User: What surface does this minibinder cover on orotate phosphoribosyltransferase from Leptospira borgpetersenii serovar Hardjo-bovis?

Target: MKQKLLELILTHAYRYSEQPFTLASGKKSRHYFNCKEITLVPDRLELLCKFIVERHLDESGILKPQAFGGLTMGADPICYGISLEFRKQDKNIYPLIVRKFSKDHGTNKLVEGAVHEVKSCVIVDDVITTGGSTIQAIRSMRDSGIVVVQGICILDRQEGGMDAILAEGVQMFPIFKKSDFGNLEHE

Starting binder: MTPMEKAEKAFEKIKEVLKENGLDLDPNWVLTEIRARIMVTNPKGKEFFVQVVFVNGRSYANYYILMDNGKFKFLPARGSLEAILEMLEEISKI

Predicted starting complex, target first:
Amino acid sequence: MKQKLLELILTHAYRYSEQPFTLASGKKSRHYFNCKEITLVPDRLELLCKFIVERHLDESGILKPQAFGGLTMGADPICYGISLEFRKQDKNIYPLIVRKFSKDHGTNKLVEGAVHEVKSCVIVDDVITTGGSTIQAIRSMRDSGIVVVQGICILDRQEGGMDAILAEGVQMFPIFKKSDFGNLEHE
Amino acid sequence: MTPMEKAEKAFEKIKEVLKENGLDLDPNWVLTEIRARIMVTNPKGKEFFVQVVFVNGRSYANYYILMDNGKFKFLPARGSLEAILEMLEEISKI
């Protein structure tokens, strides 16, 4: 499963441009990964979420995760795909959506979903660069009274995001790191 | 030392401070080479979830107090074993 996902990422998510992309960190790179080419395609999403549920989670211990959630929109298909995989086991694991902006004035929480059903979650993102979007989602979950027990992502670009998220006390478990794709031509 | 031996050593110090401060440790705690997850009750009956993460010889913790409505309130994280042990002393008094 993991090797197949690597091949799908190289084939469909990886992009090269002579005109460098500006990444969320502000860094420029000719190499870009659009993991929505995986997460928005049904058979690719199914393989990804099956791999996550079967091989990429630690469900041990106190306060087991009851939800998966992250900042819209990169996390959303992953969270719902995971929830449907758990339904095959007759388990209700809730998807949560973190909005970027409040819907109303004042005190509205940014987390959408069955928030009252859950005390704990796994933070989800597709691609981590600086960690800023992941940290925003972590803080939104905490503001909603939900413990963040860990995080997962498809790709860590190795641009300092893991350390920034760890400073929030959350360990992320990437499926892939940029270095897993070998030496990419031209930086 | 192996990563598990390092985690065990850190967790023994945590257990010592819990006992010294009257924090009751739930017996269903988890310890692995990468983390500890515990529930503790302080002398005033307040319950806390504490998660310690062990990464590359460093220790990070976040902790939450269980509120009356059944939700958790996040309390500021700590970035070293020494700071974690000091935090356990602080929550004993909340």
């Amino acid at each position: 499963m993991k090797q197949k996902l690597l091949e799908l990422i190289l084939t469909h998510a990886y992009r090269y441009s002579e005109q460098p992309f500006t990444l969320a960190s502000g860094k420029k790179s000719r190499h870009y990964f659009n993991c929505k080419e995986i997460t928005l395609v049904p058979d690719r999403l199914e393989l990804l979420c099956k791999f996550i549920v079967e091989r990429h989670l630690d469900e041990s211990g106190i306060l087991k995760p009851q939800a998966f959630g992250g900042l819209t929109m990169g996390a959303d298909p992953i969270c719902y795909g995971i929830s449907l995989e758990f339904r095959k086991q007759d388990k209700n694991i809730y998807p949560l959506i973190v909005r970027k902006f409040s819907k109303d004035h004042g005190t509205n929480k940014l987390v959408e979903g069955a928030v009252h059903e859950v005390k704990s979650c796994v933070i989800v993102d597709d691609v981590i660069t600086t960690g800023g979007s992941t940290i925003q989602a972590i803080r939104s979950m905490r503001d909603s009274g939900i413990v963040v027990v860990q995080g997962i992502c498809i790709l860590d670009r190795q641009e300092g995001g893991m350390d920034a998220i760890l400073a929030e006390g959350v360990q992320m478990f990437p499926i892939f790191k940029k270095s897993d794709f070998g030496n990419l031509e031209h930086e | 030392m192996t990563p598990m031996e390092k985690a065990e050593k850190a967790f023994e110090k945590i257990k010592e401070v819990l006992k010294e401060n009257g924090l009751d440790l739930d017996p269903n705690w988890v310890l692995t080479e990468i983390r500890a997850r515990i529930m503790v009750t302080n002398p005033k009956g307040k319950e806390f979830f504490v998660q310690v993460v062990f990464v590359n010889g460093r220790s990070y913790a976040n902790y939450y107090i269980l509120m009356d409505n059944g939700k958790f309130k996040f309390l500021p994280a700590r970035g070293s074993l020494e700071a974690i042990l000091e935090m356990l002393e602080e929550i004993s008094k909340i």

Reply: The binder's strands lie across a patch made largely of target loops. It includes nonpolar I62, L63, V147 and V149, exposed backbone, and the charges of D58 and helical R142. Every structure and outcome here is computed, with nothing measured in a lab.

User: What does the swap R35E do in the binder's second strand?

Reply: By the model, this candidate is far more likely to bind, and it becomes the best design so far. R35 forms a salt bridge with target D58, whereas E35 has no steady partner. Elsewhere, binder D26 gains contact with target I62, and binder R37 loses a hydrogen bond. These contacts don't explain the gain.

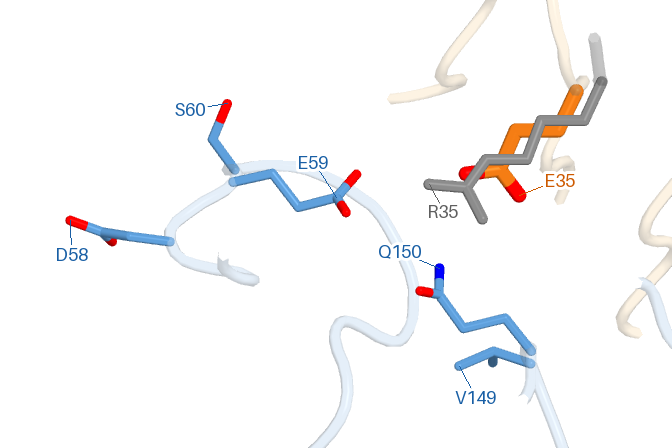
R35E near target D58 and S60, with the old side chain gray, the new one orange and target residues blue. These views use one predicted model apiece and draw its polar contacts as dashes; the text counts only contacts that most of the models share.

User: Keeping E35, what about R37I on the same strand?

Reply: Binding becomes far less likely in the prediction. R37 brushes target I62 through P65 and Q150, while isoleucine only grazes I62. Binder D26, N28 and F49 also lose their packing on I62, so arginine's reach may help seat this edge.

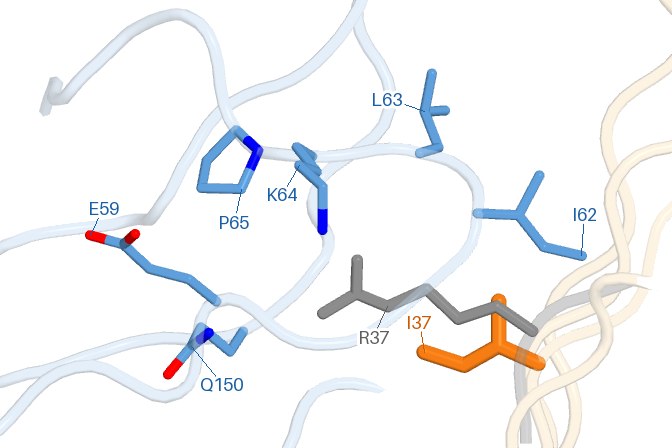
R37I beside target I62, L63, K64 and Q150.

User: And N28H, in a binder loop?

Reply: The model finds it about as likely to bind, so N28 stays. Both side chains rest against target I62, apparently doing the same job.

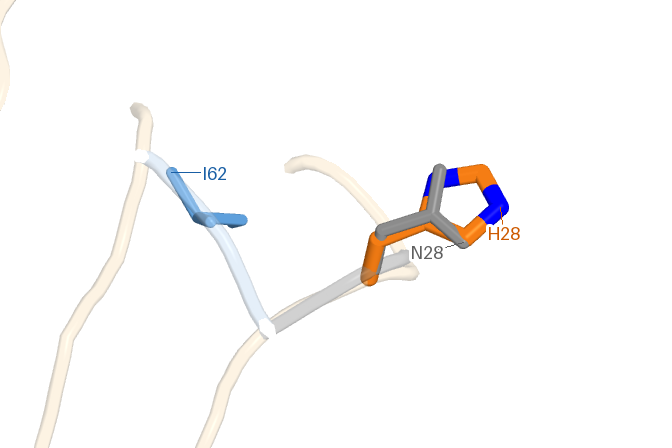
N28H with target I62.

User: How does Y64F fare in the fourth strand?

Reply: It is far less likely to bind, by the model. Y64 hydrogen-bonds to target R142 and lies against V147. Phenylalanine keeps neither contact, and binder N62 loses its bond to the backbone of target G169. The missing hydroxyl probably anchors the ring.

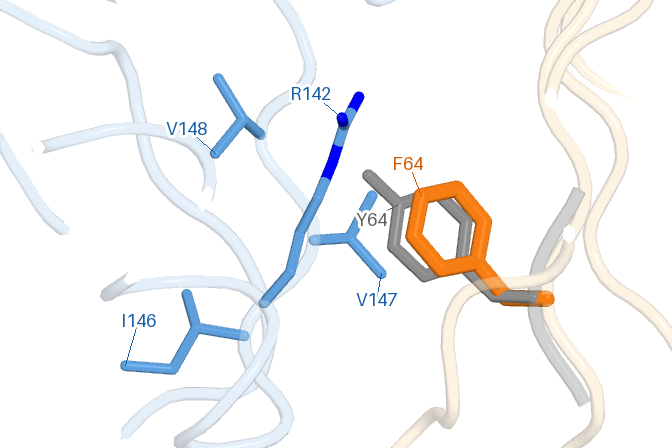
Y64F near target R142, V147 and V148.

User: What about N62S, also on that strand?

Reply: This candidate is predicted to be more likely to bind, and S62 is carried forward. Serine still touches target G169 but gives up asparagine's hydrogen bonds to that residue's backbone and to R142. Meanwhile binder Y64, A77 and R37 gain packing on target R142, E168 and V149 respectively, though binder D26 and N28 leave target I62. A smaller residue may let its neighbours settle closer.

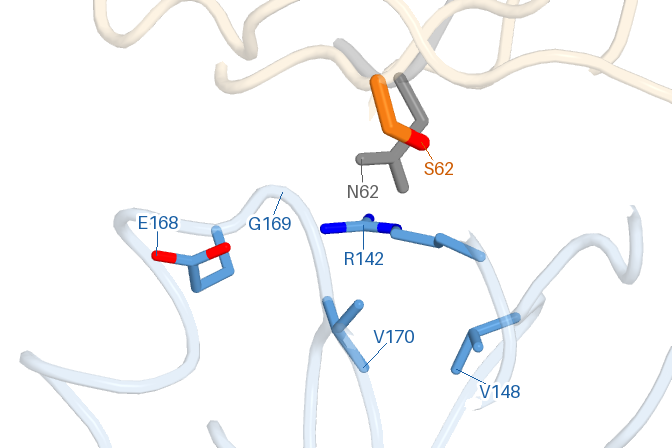
N62S beside target R142, E168 and G169.

User: What happens with K71R in the fifth strand?

Reply: The modelled chance of binding hardly moves, and K71 stays. Both long, positive side chains donate hydrogen bonds to the target backbone at V115 and V118 and touch G145. Arginine adds a bond to the backbone of target S144, without evident benefit.

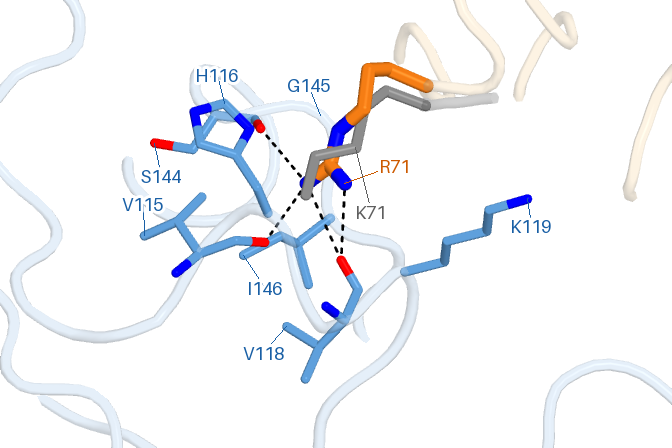
K71R among target V115, V118, S144 and G145.

User: And Y64V?

Reply: The model makes this candidate far less likely to bind and cannot place it confidently. In the best design so far, Y64 packs against target R142 and V147 and hydrogen-bonds to R142 and the V148 backbone. Valine presumably lacks both the reach and the hydroxyl for that role.

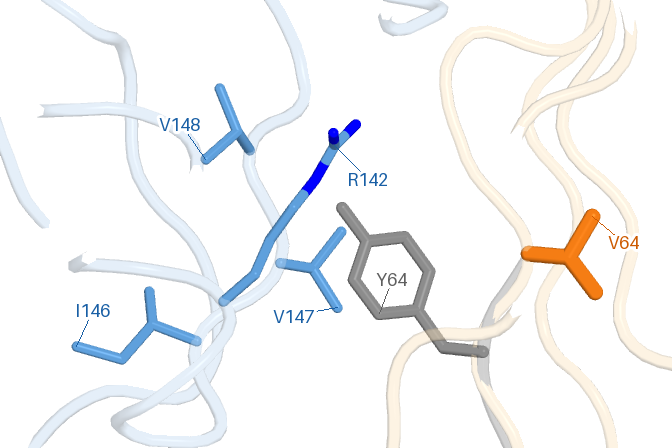
Y64V laid onto the earlier design's pose, near target R142, V147 and V148.

User: What does F74Q do in the fifth strand?

Reply: It leaves the design far less likely to bind, according to the model. Either residue lies against target R142, and contacts shift elsewhere, with binder R37 leaving target V149. A flat aromatic ring may support arginine better than a flexible amide does, though the contacts alone don't settle this.

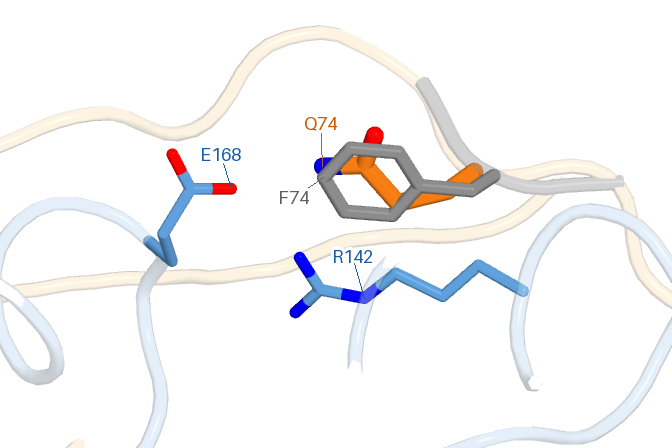
F74Q with target R142 and E168.

User: How about nearby F72K?

Reply: Predicted binding is far less likely, and no reliable pose emerges. F72 nestles against target L63, K119 and V147 while its backbone bonds to that of G145. Lysine would replace a broad nonpolar ring with a positive charge near target K119, probably a poor match.

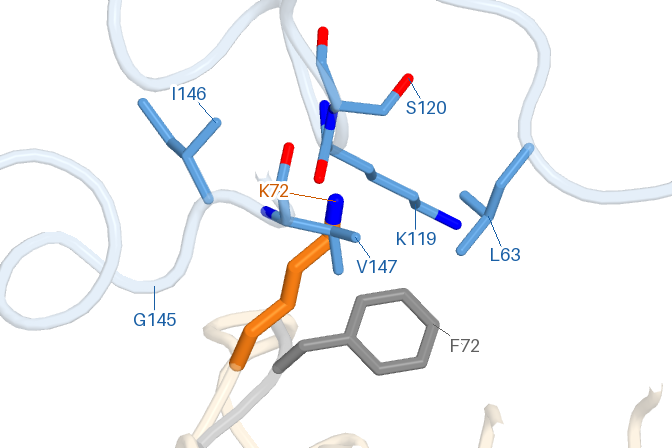
F72K laid onto the earlier design's pose, beside target L63, K119 and V147.

User: And I34L, in a binder loop?

Reply: It is about equally likely to bind, by the model, so I34 remains. Both isomers offer target F173 a similar nonpolar surface.

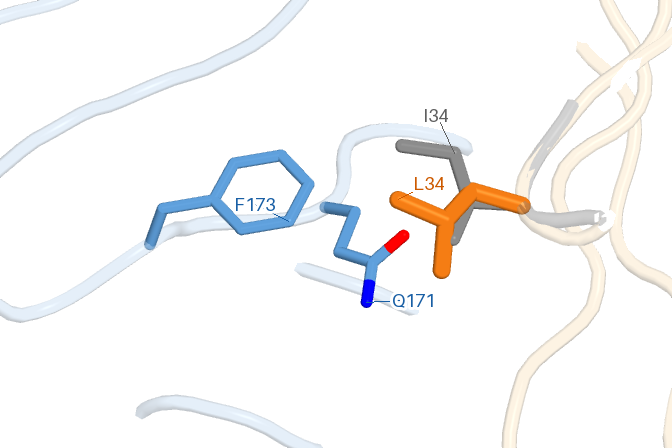
I34L near target Q171 and F173.

User: What comes of K71Y?

Reply: Binding is far less likely in the model, which leaves the pose uncertain. Lysine's flexible, charged tip reaches the backbone of target V115 and V118. Since arginine also serves, the likely need is a positive hydrogen-bond donor, which a stiff, neutral tyrosine cannot mimic.

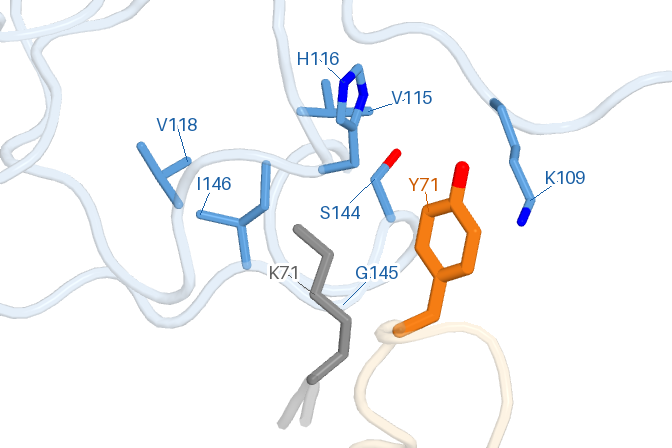
K71Y with target V115, V118 and G145.

User: What about P76A in the fifth strand?

Reply: The model rates it more likely to bind, so A76 joins E35 and S62 in the best design so far. Neither proline nor alanine steadily touches the target. However, binder R37 gains a salt bridge to target D58 and a bond to the I62 backbone, and binder V53 meets target Q171. Removing proline may relax the strand and improve the fit indirectly.

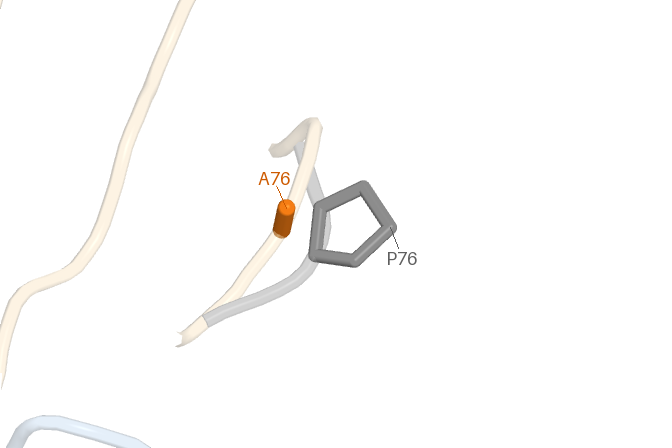
P76A, with no target residue close enough to draw.

User: How does V53H do in the third strand?

Reply: Its predicted likelihood of binding is much the same, and V53 stays. Histidine keeps valine's contact with target Q171, adds V170 and bonds to the G169 backbone, while binder R37 loses target V149. The gains and losses may cancel.

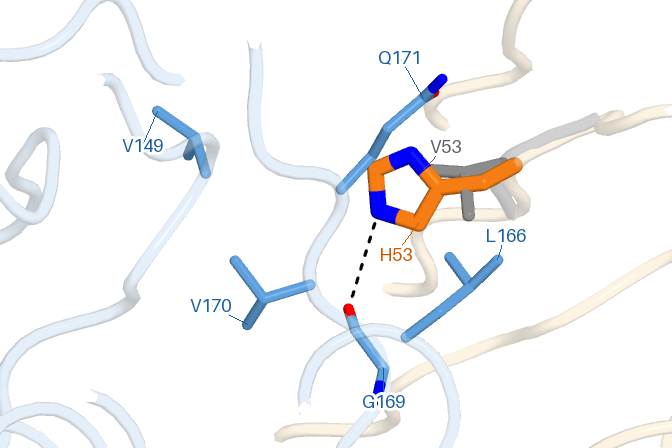
V53H beside target G169, V170 and Q171.

User: And I34V?

Reply: The candidate is neither clearly more nor less likely to bind, by the model, and is not kept. The shorter valine loses target F173 and only skims Q171, suggesting that the F173 contact contributes little.

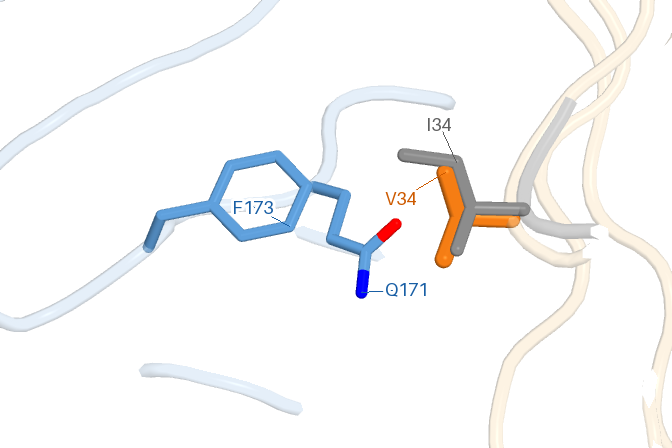
I34V with target Q171 and F173.

User: What does S62D do?

Reply: It makes binding less likely in the prediction. S62 only brushes target R142, E168 and G169, whereas aspartate forms a salt bridge with R142 and presses on G169. Yet binder R37 and V53 lose their packing on target V149 and Q171. Extra bulk, or negative charge near target E168, may outweigh the new bridge.

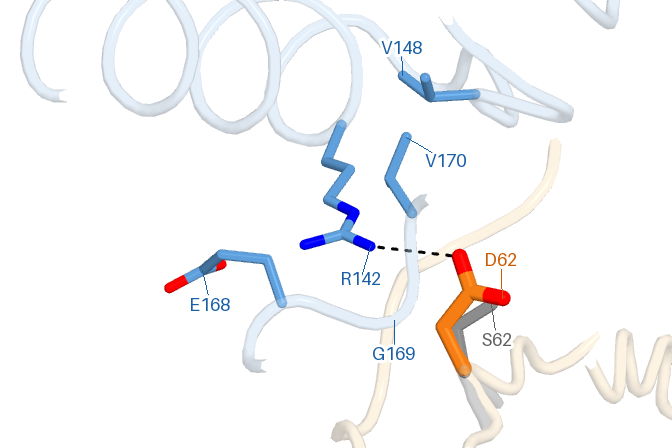
S62D near target R142, E168 and G169.

User: What about F49Y in the third strand?

Reply: The model sees binding as about equally likely, so F49 is retained. Either ring covers target I62, L63 and V147, and the hydroxyl brings no apparent advantage. Binder R37 loses contacts with target L63 and V149 at no clear cost.

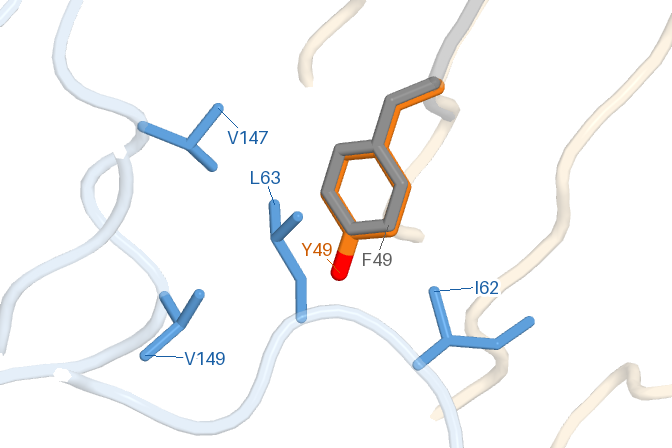
F49Y beside target I62, L63 and V147.

User: And W29L, in a binder loop?

Reply: This candidate is roughly as likely to bind, by the model, and W29 stays. Tryptophan only grazes target I62 and leucine makes no lasting contact, which fits a peripheral position.

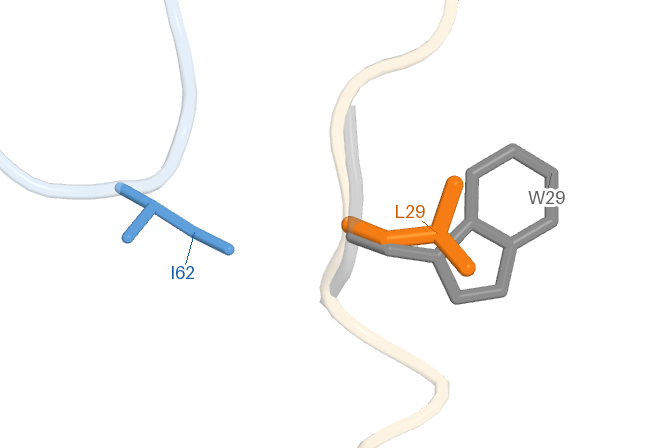
W29L with target I62.

User: Which design comes out best overall?

Reply: The one carrying R35E, N62S and P76A, which has a confidently predicted interface and is far more likely to bind than the start, by the model.

Final binder: MTPMEKAEKAFEKIKEVLKENGLDLDPNWVLTEIEARIMVTNPKGKEFFVQVVFVNGRSYASYYILMDNGKFKFLAARGSLEAILEMLEEISKI

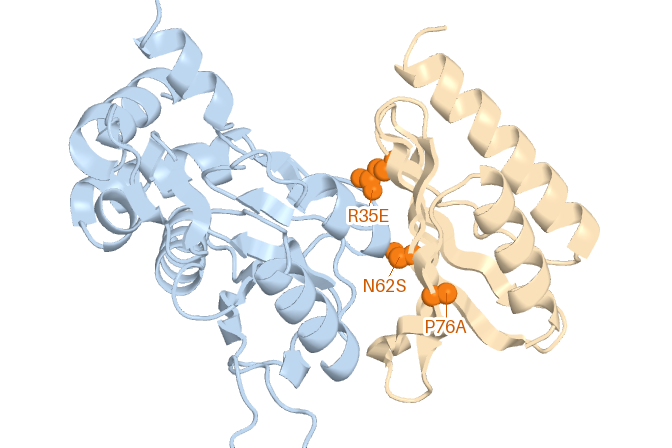
The whole final complex, with the target pale blue, the binder pale orange and the side chains changed by R35E, N62S and P76A as orange spheres.

User: So what does this target want from a binder?

Reply: The predictions favor a sheet that lays aromatic rings on the target and reaches its exposed backbone with long, positive side chains. On the binder, that means Y64 with its hydroxyl toward target R142, F74 against the same arginine, and F72 over target L63 and V147. It also means lysine or arginine at binder position 71 for the backbone of target V115 and V118, and binder R37 along the target loop from D58 to L63.

Around these, the model prefers small, neutral serine at binder position 62 and alanine over proline at 76. It also prefers glutamate to arginine at 35, despite the like charge of target D58 nearby. Binder positions 28, 29, 34, 49 and 53 tolerate the swaps tried.

The predictions argue against removing the hydroxyl or ring at 64, trading the rings at 72 and 74 for polar chains, or putting isoleucine at 37 or tyrosine at 71. Nor do they reward a salt bridge for its own sake: binder R35 and D62 each make one, and each is less favored than an alternative that does not.